# A minibinder against ATP–cobalamin adenosyltransferase

The binder covered a mixed surface of helices and loops on ATP–cobalamin adenosyltransferase from *Geoglobus acetivorans*. The helices presented arginines and tyrosines, while an adjoining loop and the C-terminal tail offered hydrophobic side chains and exposed backbone. All structures and binding effects described here were computed, and none has been tested experimentally.

Target: MKKANKTHLFNLELVEKDDLRIETVGSIDEANAFIGLAKTRIKDKKLRGILTDVQIMMFKAGSQCVGGDVKISEGDLKYLLDTINDLQKVVKMPDSFIILEKDEISALLSIARSIVRRAERRAVTLYRNGVVEYLLVEWLNKLSYLMYLMILAVQNGEYESIEL

Starting binder: MKVSEELYQQVVDSFKRVQEEGGDPEEDARKIIKYLNDNPEKVEKFKAHLEAHPDQILGFLKKIQ

Modelled complex:
Amino acid sequence: MKKANKTHLFNLELVEKDDLRIETVGSIDEANAFIGLAKTRIKDKKLRGILTDVQIMMFKAGSQCVGGDVKISEGDLKYLLDTINDLQKVVKMPDSFIILEKDEISALLSIARSIVRRAERRAVTLYRNGVVEYLLVEWLNKLSYLMYLMILAVQNGEYESIEL
Amino acid sequence: MKVSEELYQQVVDSFKRVQEEGGDPEEDARKIIKYLNDNPEKVEKFKAHLEAHPDQILGFLKKIQ
């Protein structure tokens, strides 16, 4: 019956949306935990402060994904953009593809970066389904780039290049 | 042009991610595409690296210039 088939498809769609919300929050929480672990190894107070601010904003992002009233704001995006600009001025930018993982700290940040990218992909789908605003997607996109700059910032400017 | 439109758009999107001031993502992408057309044996390896590391696209552009 067409009516029964529509009801079944509707129920399946609802389950997929709930799974996606849960998977997105779980990815954000997982990345946040790895950032916290990396932070315990970082002595630079400015870098630790940036990571703490990111962790607080990641809590807001997770709340937003499950329908909470606390959401990523334009100010939260501005924070990332300003921080990216500041870090770009002081890190040695590579002139090739490089291996990101040089030590424990960069490896932990690299893990967090890739999990943020997974969360970003899921957030794109949530946005397309009307669950979250595009600002969250943009924030996650810029967070992954900030994580890359943080990896560069914790290194001494000697990179292992990947030959292409 | 050997390189697919999909790969071109992925390269454009990678430049947009890295927030370079004064950059032109489409012009920079065309430089990458020209290099890949001139070096077709490198295309598959480039695609794999770009998928995992779009944030490193500026370093690659610097290398080929």
């Amino acid at each position: 019956m067409k009516k029964a088939n529509k009801t079944h498809l509707f129920n399946l769609e609802l389950v997929e949306k709930d799974d996606l919300r849960i998977e997105t929050v779980g990815s954000i929480d997982e990345a946040n935990a790895f950032i916290g672990l990396a932070k315990t190894r970082i002595k630079d107070k400015k870098l630790r402060g940036i990571l703490t601010d990111v962790q607080i904003m990641m809590f807001k992002a997770g709340s937003q994904c499950v329908g909470g009233d606390v959401k990523i704001s334009e100010g939260d995006l501005k924070y990332l953009l300003d921080t990216i600009n500041d870090l770009q001025k002081v890190v040695k930018m590579p002139d090739s593809f490089i291996i990101l993982e040089k030590d424990e700290i960069s490896a932990l940040l690299s893990i967090a970066r890739s999990i943020v990218r997974r969360a970003e992909r899921r957030a794109v789908t949530l946005y397309r389904n009307g669950v979250v605003e595009y600002l969250l997607v943009e924030w996650l996109n810029k967070l992954s780039y900030l994580m890359y700059l943080m990896i560069l910032a914790v290194q001494n400017g000697e990179y292992e290049s990947i030959e292409l | 042009m050997k390189v697919s439109e999909e790969l071109y758009q992925q390269v454009v999107d990678s430049f947009k991610r890295v927030q370079e001031e004064g950059g032109d993502p489409e012009e920079d992408a065309r430089k990458i595409i020209k290099y890949l057309n001139d070096n077709p044996e490198k295309v598959e390896k480039f695609k794999a690296h770009l998928e995992a590391h779009p944030d490193q696209i500026l370093g690659f552009l610097k290398k080929i210039q």

Binder residues run from 1 to 65, so every higher number belongs to the target. Binder helix 1 lay against target N141, K142 and Y145, helix 3 ran from the target's tail past F97, and helix 4 stretched from R113 and R117 to the D95–I98 loop. Each variant was built on the baseline, the best design up to that point.

## Along the target's F97 loop

The first variant combined L50I and L58R, and predicted affinity increased. In helix 3, L50 had only grazed target F97, whereas I50 packed against the ring. Position 58 in helix 4 made no lasting target contact with either side chain. Nearby, binder F46 gained packing on target L164, although H49 and H53 each lost some packing and K42 lost its hydrogen bond to the tail. A better fit of the branched isoleucine is a plausible explanation, but the mutations were not separated. Both entered the baseline.

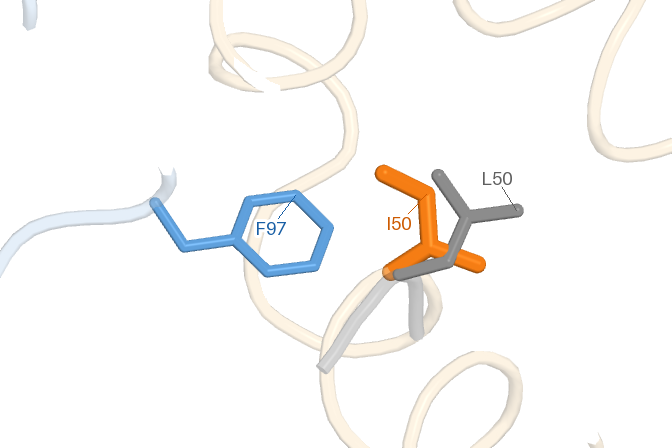
L50I beside target F97, with the old side chain in gray, the new one in orange and target residues in blue. The close-ups each come from a single predicted structure, whose polar contacts are dashed; some don't hold up in repeat predictions, and the text doesn't count them.

K16Y with K63I was computed to be unfavorable. Position 16 in helix 1 hydrogen-bonded to target K142 through its backbone, which tyrosine preserved. In helix 4, I63 still packed on target S96 but could not form the lysine's salt bridge to E163. That loss may have contributed, despite a new salt bridge between binder K62 and target D95. Neither mutation was kept.

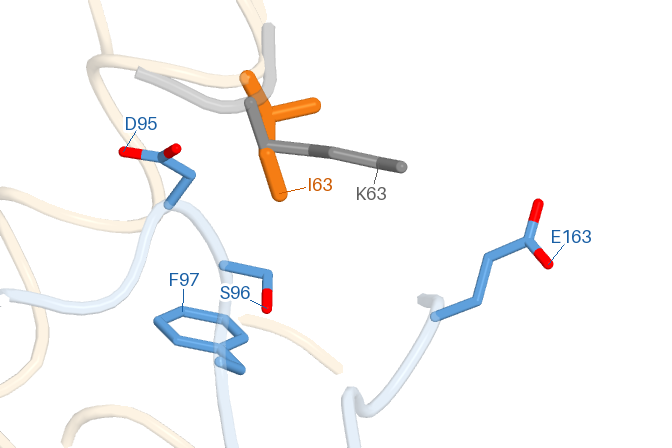
K63I with target D95, S96, F97 and E163.

## The start of helix 4 and the preceding loop

Introducing D55Y and F60T was predicted to diminish binding sharply. D55 had formed a salt bridge with target R113 while resting against Y145 and Y148, and F60 had packed on F97 and L164. The variant could not be placed reliably on the target, leaving its contacts unknown. Removing a paired charge and shrinking a hydrophobic side chain could each have been costly. The baseline stood.

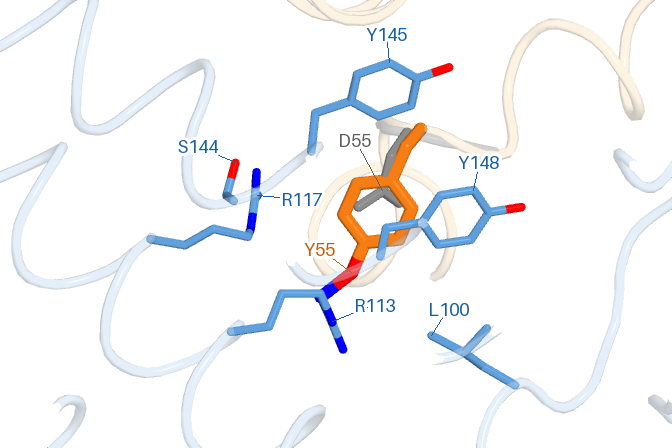
D55Y among target L100, R113, R117, S144, Y145 and Y148.

For P54V alone, the predicted effect was strongly negative. P54 had packed against target R117 at the start of helix 4, and with valine no dependable binding mode emerged. Proline restricts the backbone and often suits a helix's first turn, so it may have positioned the neighboring D55 and Q56. It was retained.

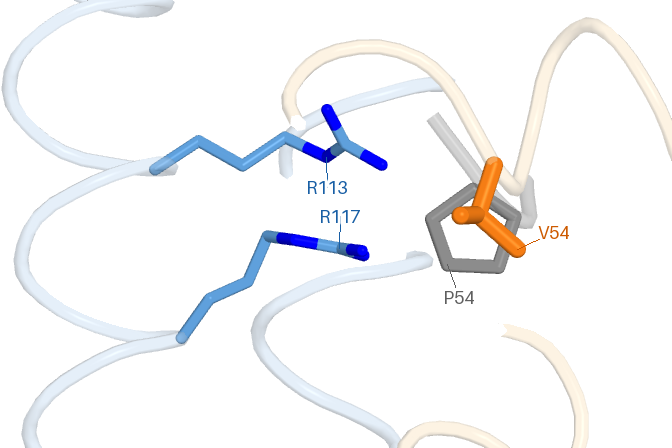
P54V next to target R113 and R117.

Predicted affinity also decreased steeply with H53F and Q56V, and both were discarded. The loop residue H53 had packed on target L100. Q56 had lain against F97 and Y148 while hydrogen-bonding to the I98 backbone, something a valine side chain cannot do. The modeled complex was too uncertain to show which mutation mattered more.

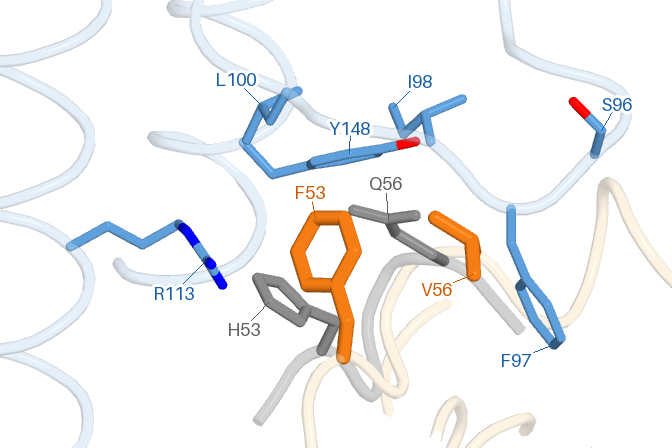
Q56V and H53F with target S96, F97, I98, L100, R113 and Y148.

D55N by itself was computed to be unfavorable. Asparagine preserved the packing on target Y145 and Y148 and added hydrogen bonds to the side chain and backbone of S144, but the R113 salt bridge disappeared. Binder V18 also lost a backbone hydrogen bond to Q88, and H53 lost its L100 packing. Because the two side chains are similar in size, the result suggested that the negative charge mattered more than the extra neutral bonds. D55 stayed.

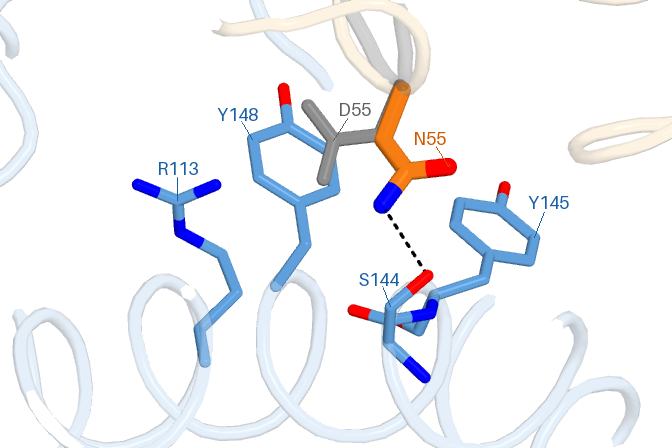
D55N with target R113, S144, Y145 and Y148.

## Helices 3 and 4 around target F97

The helix 3 pair H49S and A52Q was predicted to diminish binding and was not adopted. S49 still touched target F97, and Q52 kept the backbone hydrogen bonds to R113 and R117. Elsewhere, binder H53 regained F97 packing, while F46 lost L164 and V18 lost its bond to Q88. A small, polar serine may have covered this hydrophobic patch less well, although A52Q could have shared responsibility.

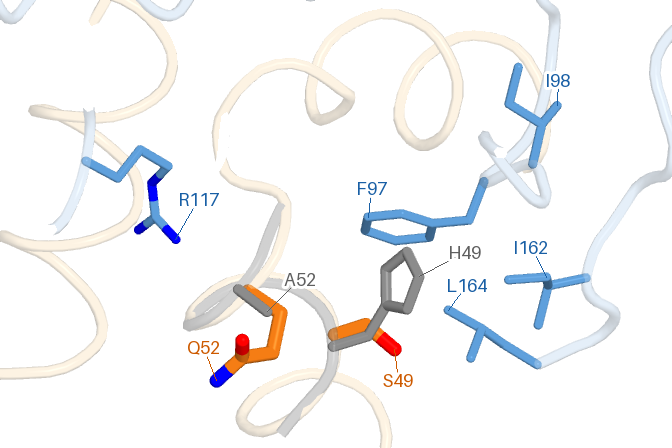
A52Q and H49S near target F97, I98, R117, I162 and L164.

K42R together with Q56G had a large negative predicted effect, and no trustworthy pose was obtained. K42 in helix 3 had only brushed target L164, and arginine preserved its charge. Glycine removed the side chain that had contacted F97, I98 and Y148, and it also tends to destabilize helices. Q56G was therefore the likelier cause, but both mutations were dropped.

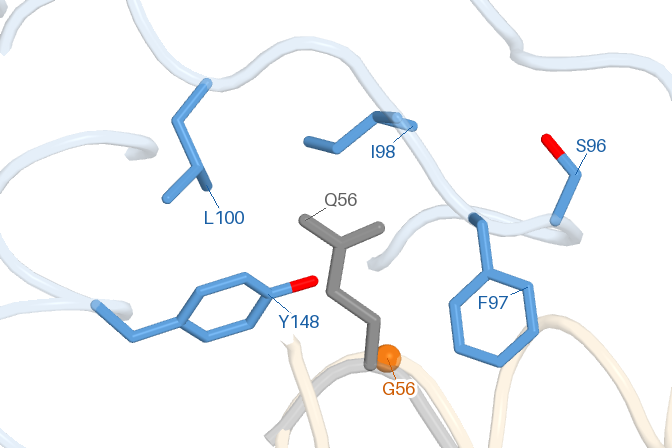
Q56G with target S96, F97, I98, L100 and Y148.

When D55N was paired with F60W, predicted affinity fell a long way and the binder's placement became uncertain. D55N alone had been less damaging on the same baseline, which implicated the added tryptophan. Its larger ring system may not have fitted where F60 met target F97 and L164. The baseline was unchanged.

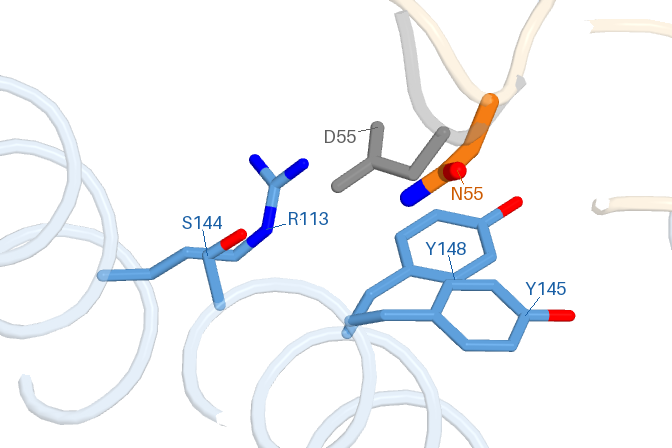
D55N beside target R113, S144, Y145 and Y148.

## Helix 1 against target N141 and Y145

The single mutation R17M was predicted to boost binding. R17 had formed a salt bridge with target E120 and a hydrogen bond with S144, but it also sat close to the positively charged R117. Methionine gave up those polar interactions, kept the N141 packing and the backbone hydrogen bond to K142, and added packing on Y145. Relief of charge repulsion, together with the new nonpolar contact, probably outweighed the losses. M17 joined the baseline.

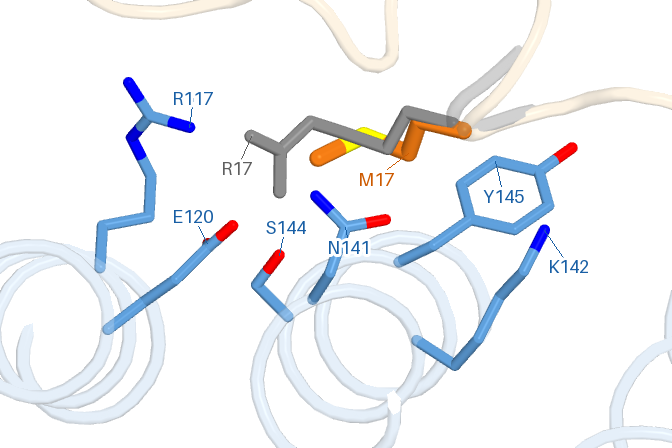
R17M among target R117, E120, N141, K142, S144 and Y145.

Next came M17I with E51S, for which predicted affinity decreased. I17 still packed on target Y145 but no longer on N141, and binder K16 and H53 lost their hydrogen bonds to K142 and R113, respectively. S51 in helix 3 preserved the backbone bond to R117. The shorter, branched isoleucine may have lacked methionine's reach, though removing a negative charge near the target's arginines could also have hurt. Neither was carried forward.

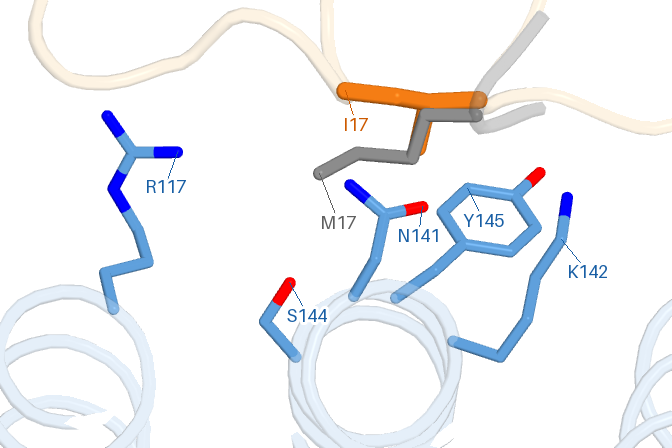
M17I with target R117, N141, K142, S144 and Y145.

## From target R113 to the tail and loop

K42Y and H53D together were computed to be highly unfavorable and were set aside. In this baseline, K42 made only marginal contact with target L164, and H53 hydrogen-bonded to R113. An aspartate might have been expected to suit that arginine, but the complex could not be modeled with confidence. The contacts did not explain the result.

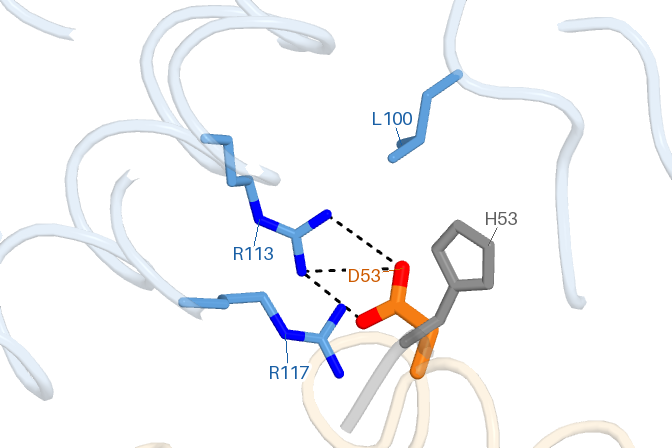
H53D near target L100, R113 and R117.

The predicted effect of I50Y was negative. Despite its greater size, tyrosine scarcely reached target F97, where isoleucine had packed, and binder H53 lost its bond to R113. Leucine had also made little contact here, suggesting that shape counted for more than bulk. I50 remained.

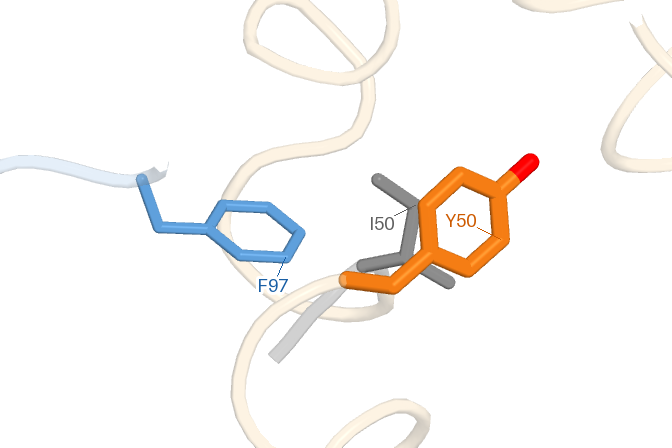
I50Y beside target F97.

A52N with K62R left predicted affinity essentially unchanged. N52 maintained the backbone hydrogen bond to target R113. In helix 4, R62 kept the lysine's packing on D95 and added a salt bridge to it, along with a hydrogen bond to the P94 backbone. Those gains may have been offset by exposure to water or by the loss of the bond between binder H53 and R113. The baseline was kept.

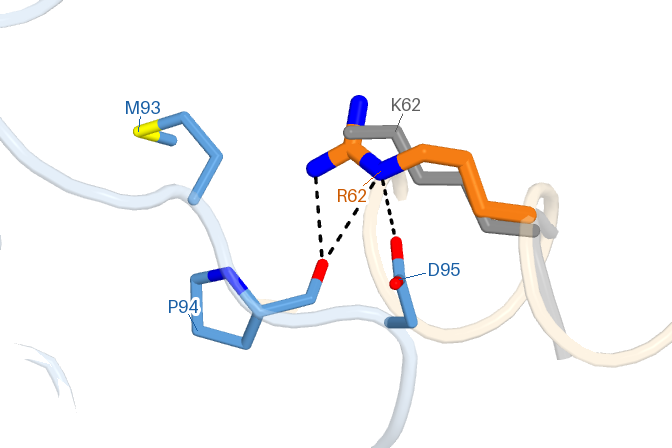
K62R with target M93, P94 and D95.

With H49L and H53N, predicted affinity increased. H49 had packed only on target F97, whereas L49 also reached I162 and L164 in the tail. N53 retained the hydrogen bond to R113 and added F97 packing, and binder K45 gained a hydrogen bond to the E163 backbone. Leucine seemed well suited to bridging the hydrophobic loop and tail, and asparagine to their polar border, although their separate contributions were unknown. Both became part of the baseline.

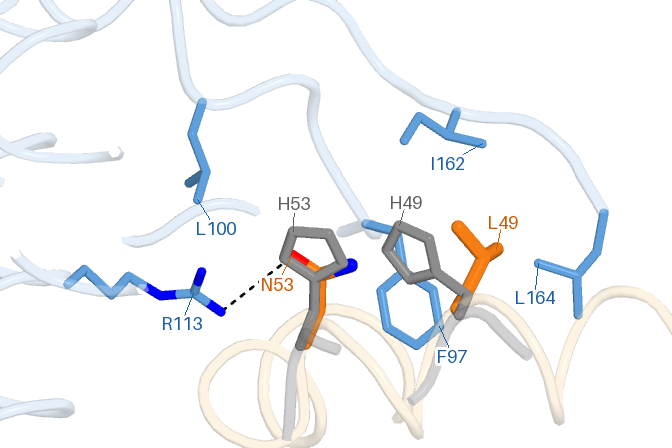
H49L and H53N with target F97, L100, R113, I162 and L164.

## Helices 4 and 1 against the target's aromatic residues

F60L combined with K63F was predicted to diminish binding. L60 still packed on target F97 and L164, but binder L49 lost its L164 contact. K63 by now only skimmed D95 and S96, and phenylalanine gained no real packing in its place. The smaller leucine may have loosened the hydrophobic cluster, or F63 may have left a nonpolar ring exposed. Neither mutation was retained.

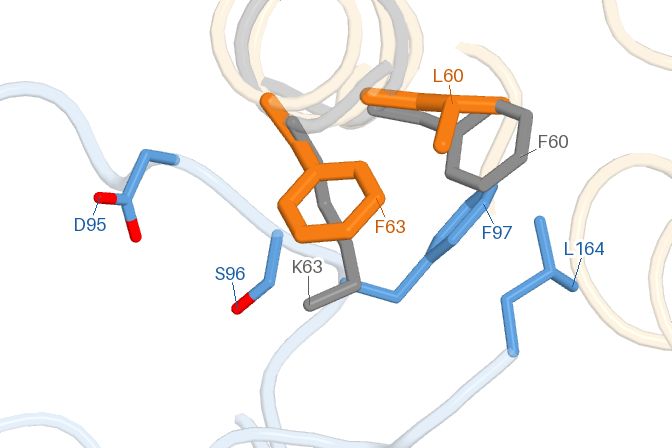
F60L and K63F near target D95, S96, F97 and L164.

The V18W and Q56R variant was computed to be strongly unfavorable, with no credible binding mode, and was not kept. V18 in helix 1 had packed on target Y145, and Q56 had contacted F97, I98 and Y148. Both replacements were larger, and R56 would have added positive charge near R113. Crowding or repulsion was plausible, but could not be traced to either position.

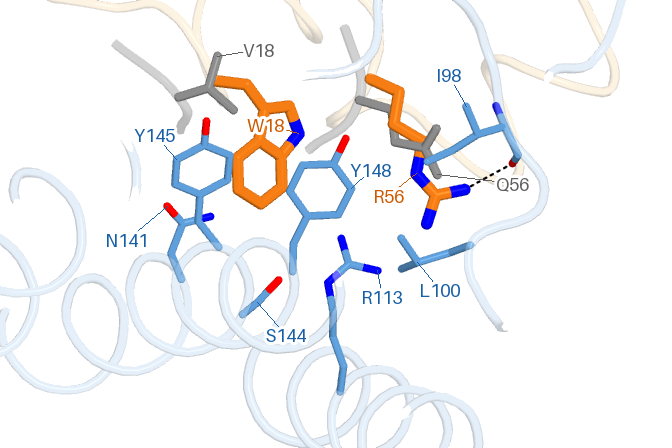
Q56R and V18W with target I98, L100, R113, N141, S144, Y145 and Y148.

## The resulting interface

The best design carried R17M, H49L, L50I, H53N and L58R. Its interface was modeled with confidence, and its predicted binding was far better than that of the starting binder.

Final binder: MKVSEELYQQVVDSFKMVQEEGGDPEEDARKIIKYLNDNPEKVEKFKALIEANPDQIRGFLKKIQ

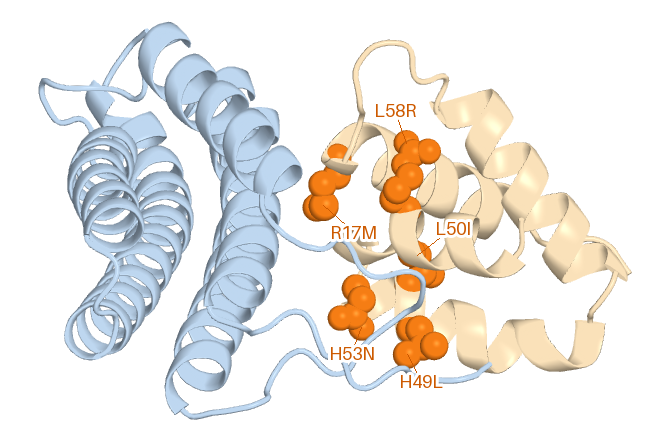
The final complex, with the target in pale blue, the binder in pale orange and side chains that differ from the start as orange spheres.

The predictions favor a hydrophobic cluster around target F97 and the I162/L164 tail, supplied by binder F46, L49, I50 and F60. Beside it, they favor a small polar residue such as N53 at target R113, proline at 54 against R117, and aspartate at 55 to pair with R113. Glutamine at 56 appears well matched to the I98 backbone and the F97 and Y148 rings, although its replacements were always accompanied by another mutation. In helix 1, a flexible, uncharged M17 suits target N141 and Y145, with V18 also packing on Y145. Backbone hydrogen bonds from binder positions 16, 17, 51, 52 and 59 complete the modeled interface.

The predictions argue against a positive charge at 17 near target R117, against neutralizing D55 or disturbing P54 and Q56, and against tyrosine at 50 or tryptophan at 60. Extra polar contacts at the rim, as with R62, brought no evident predicted gain.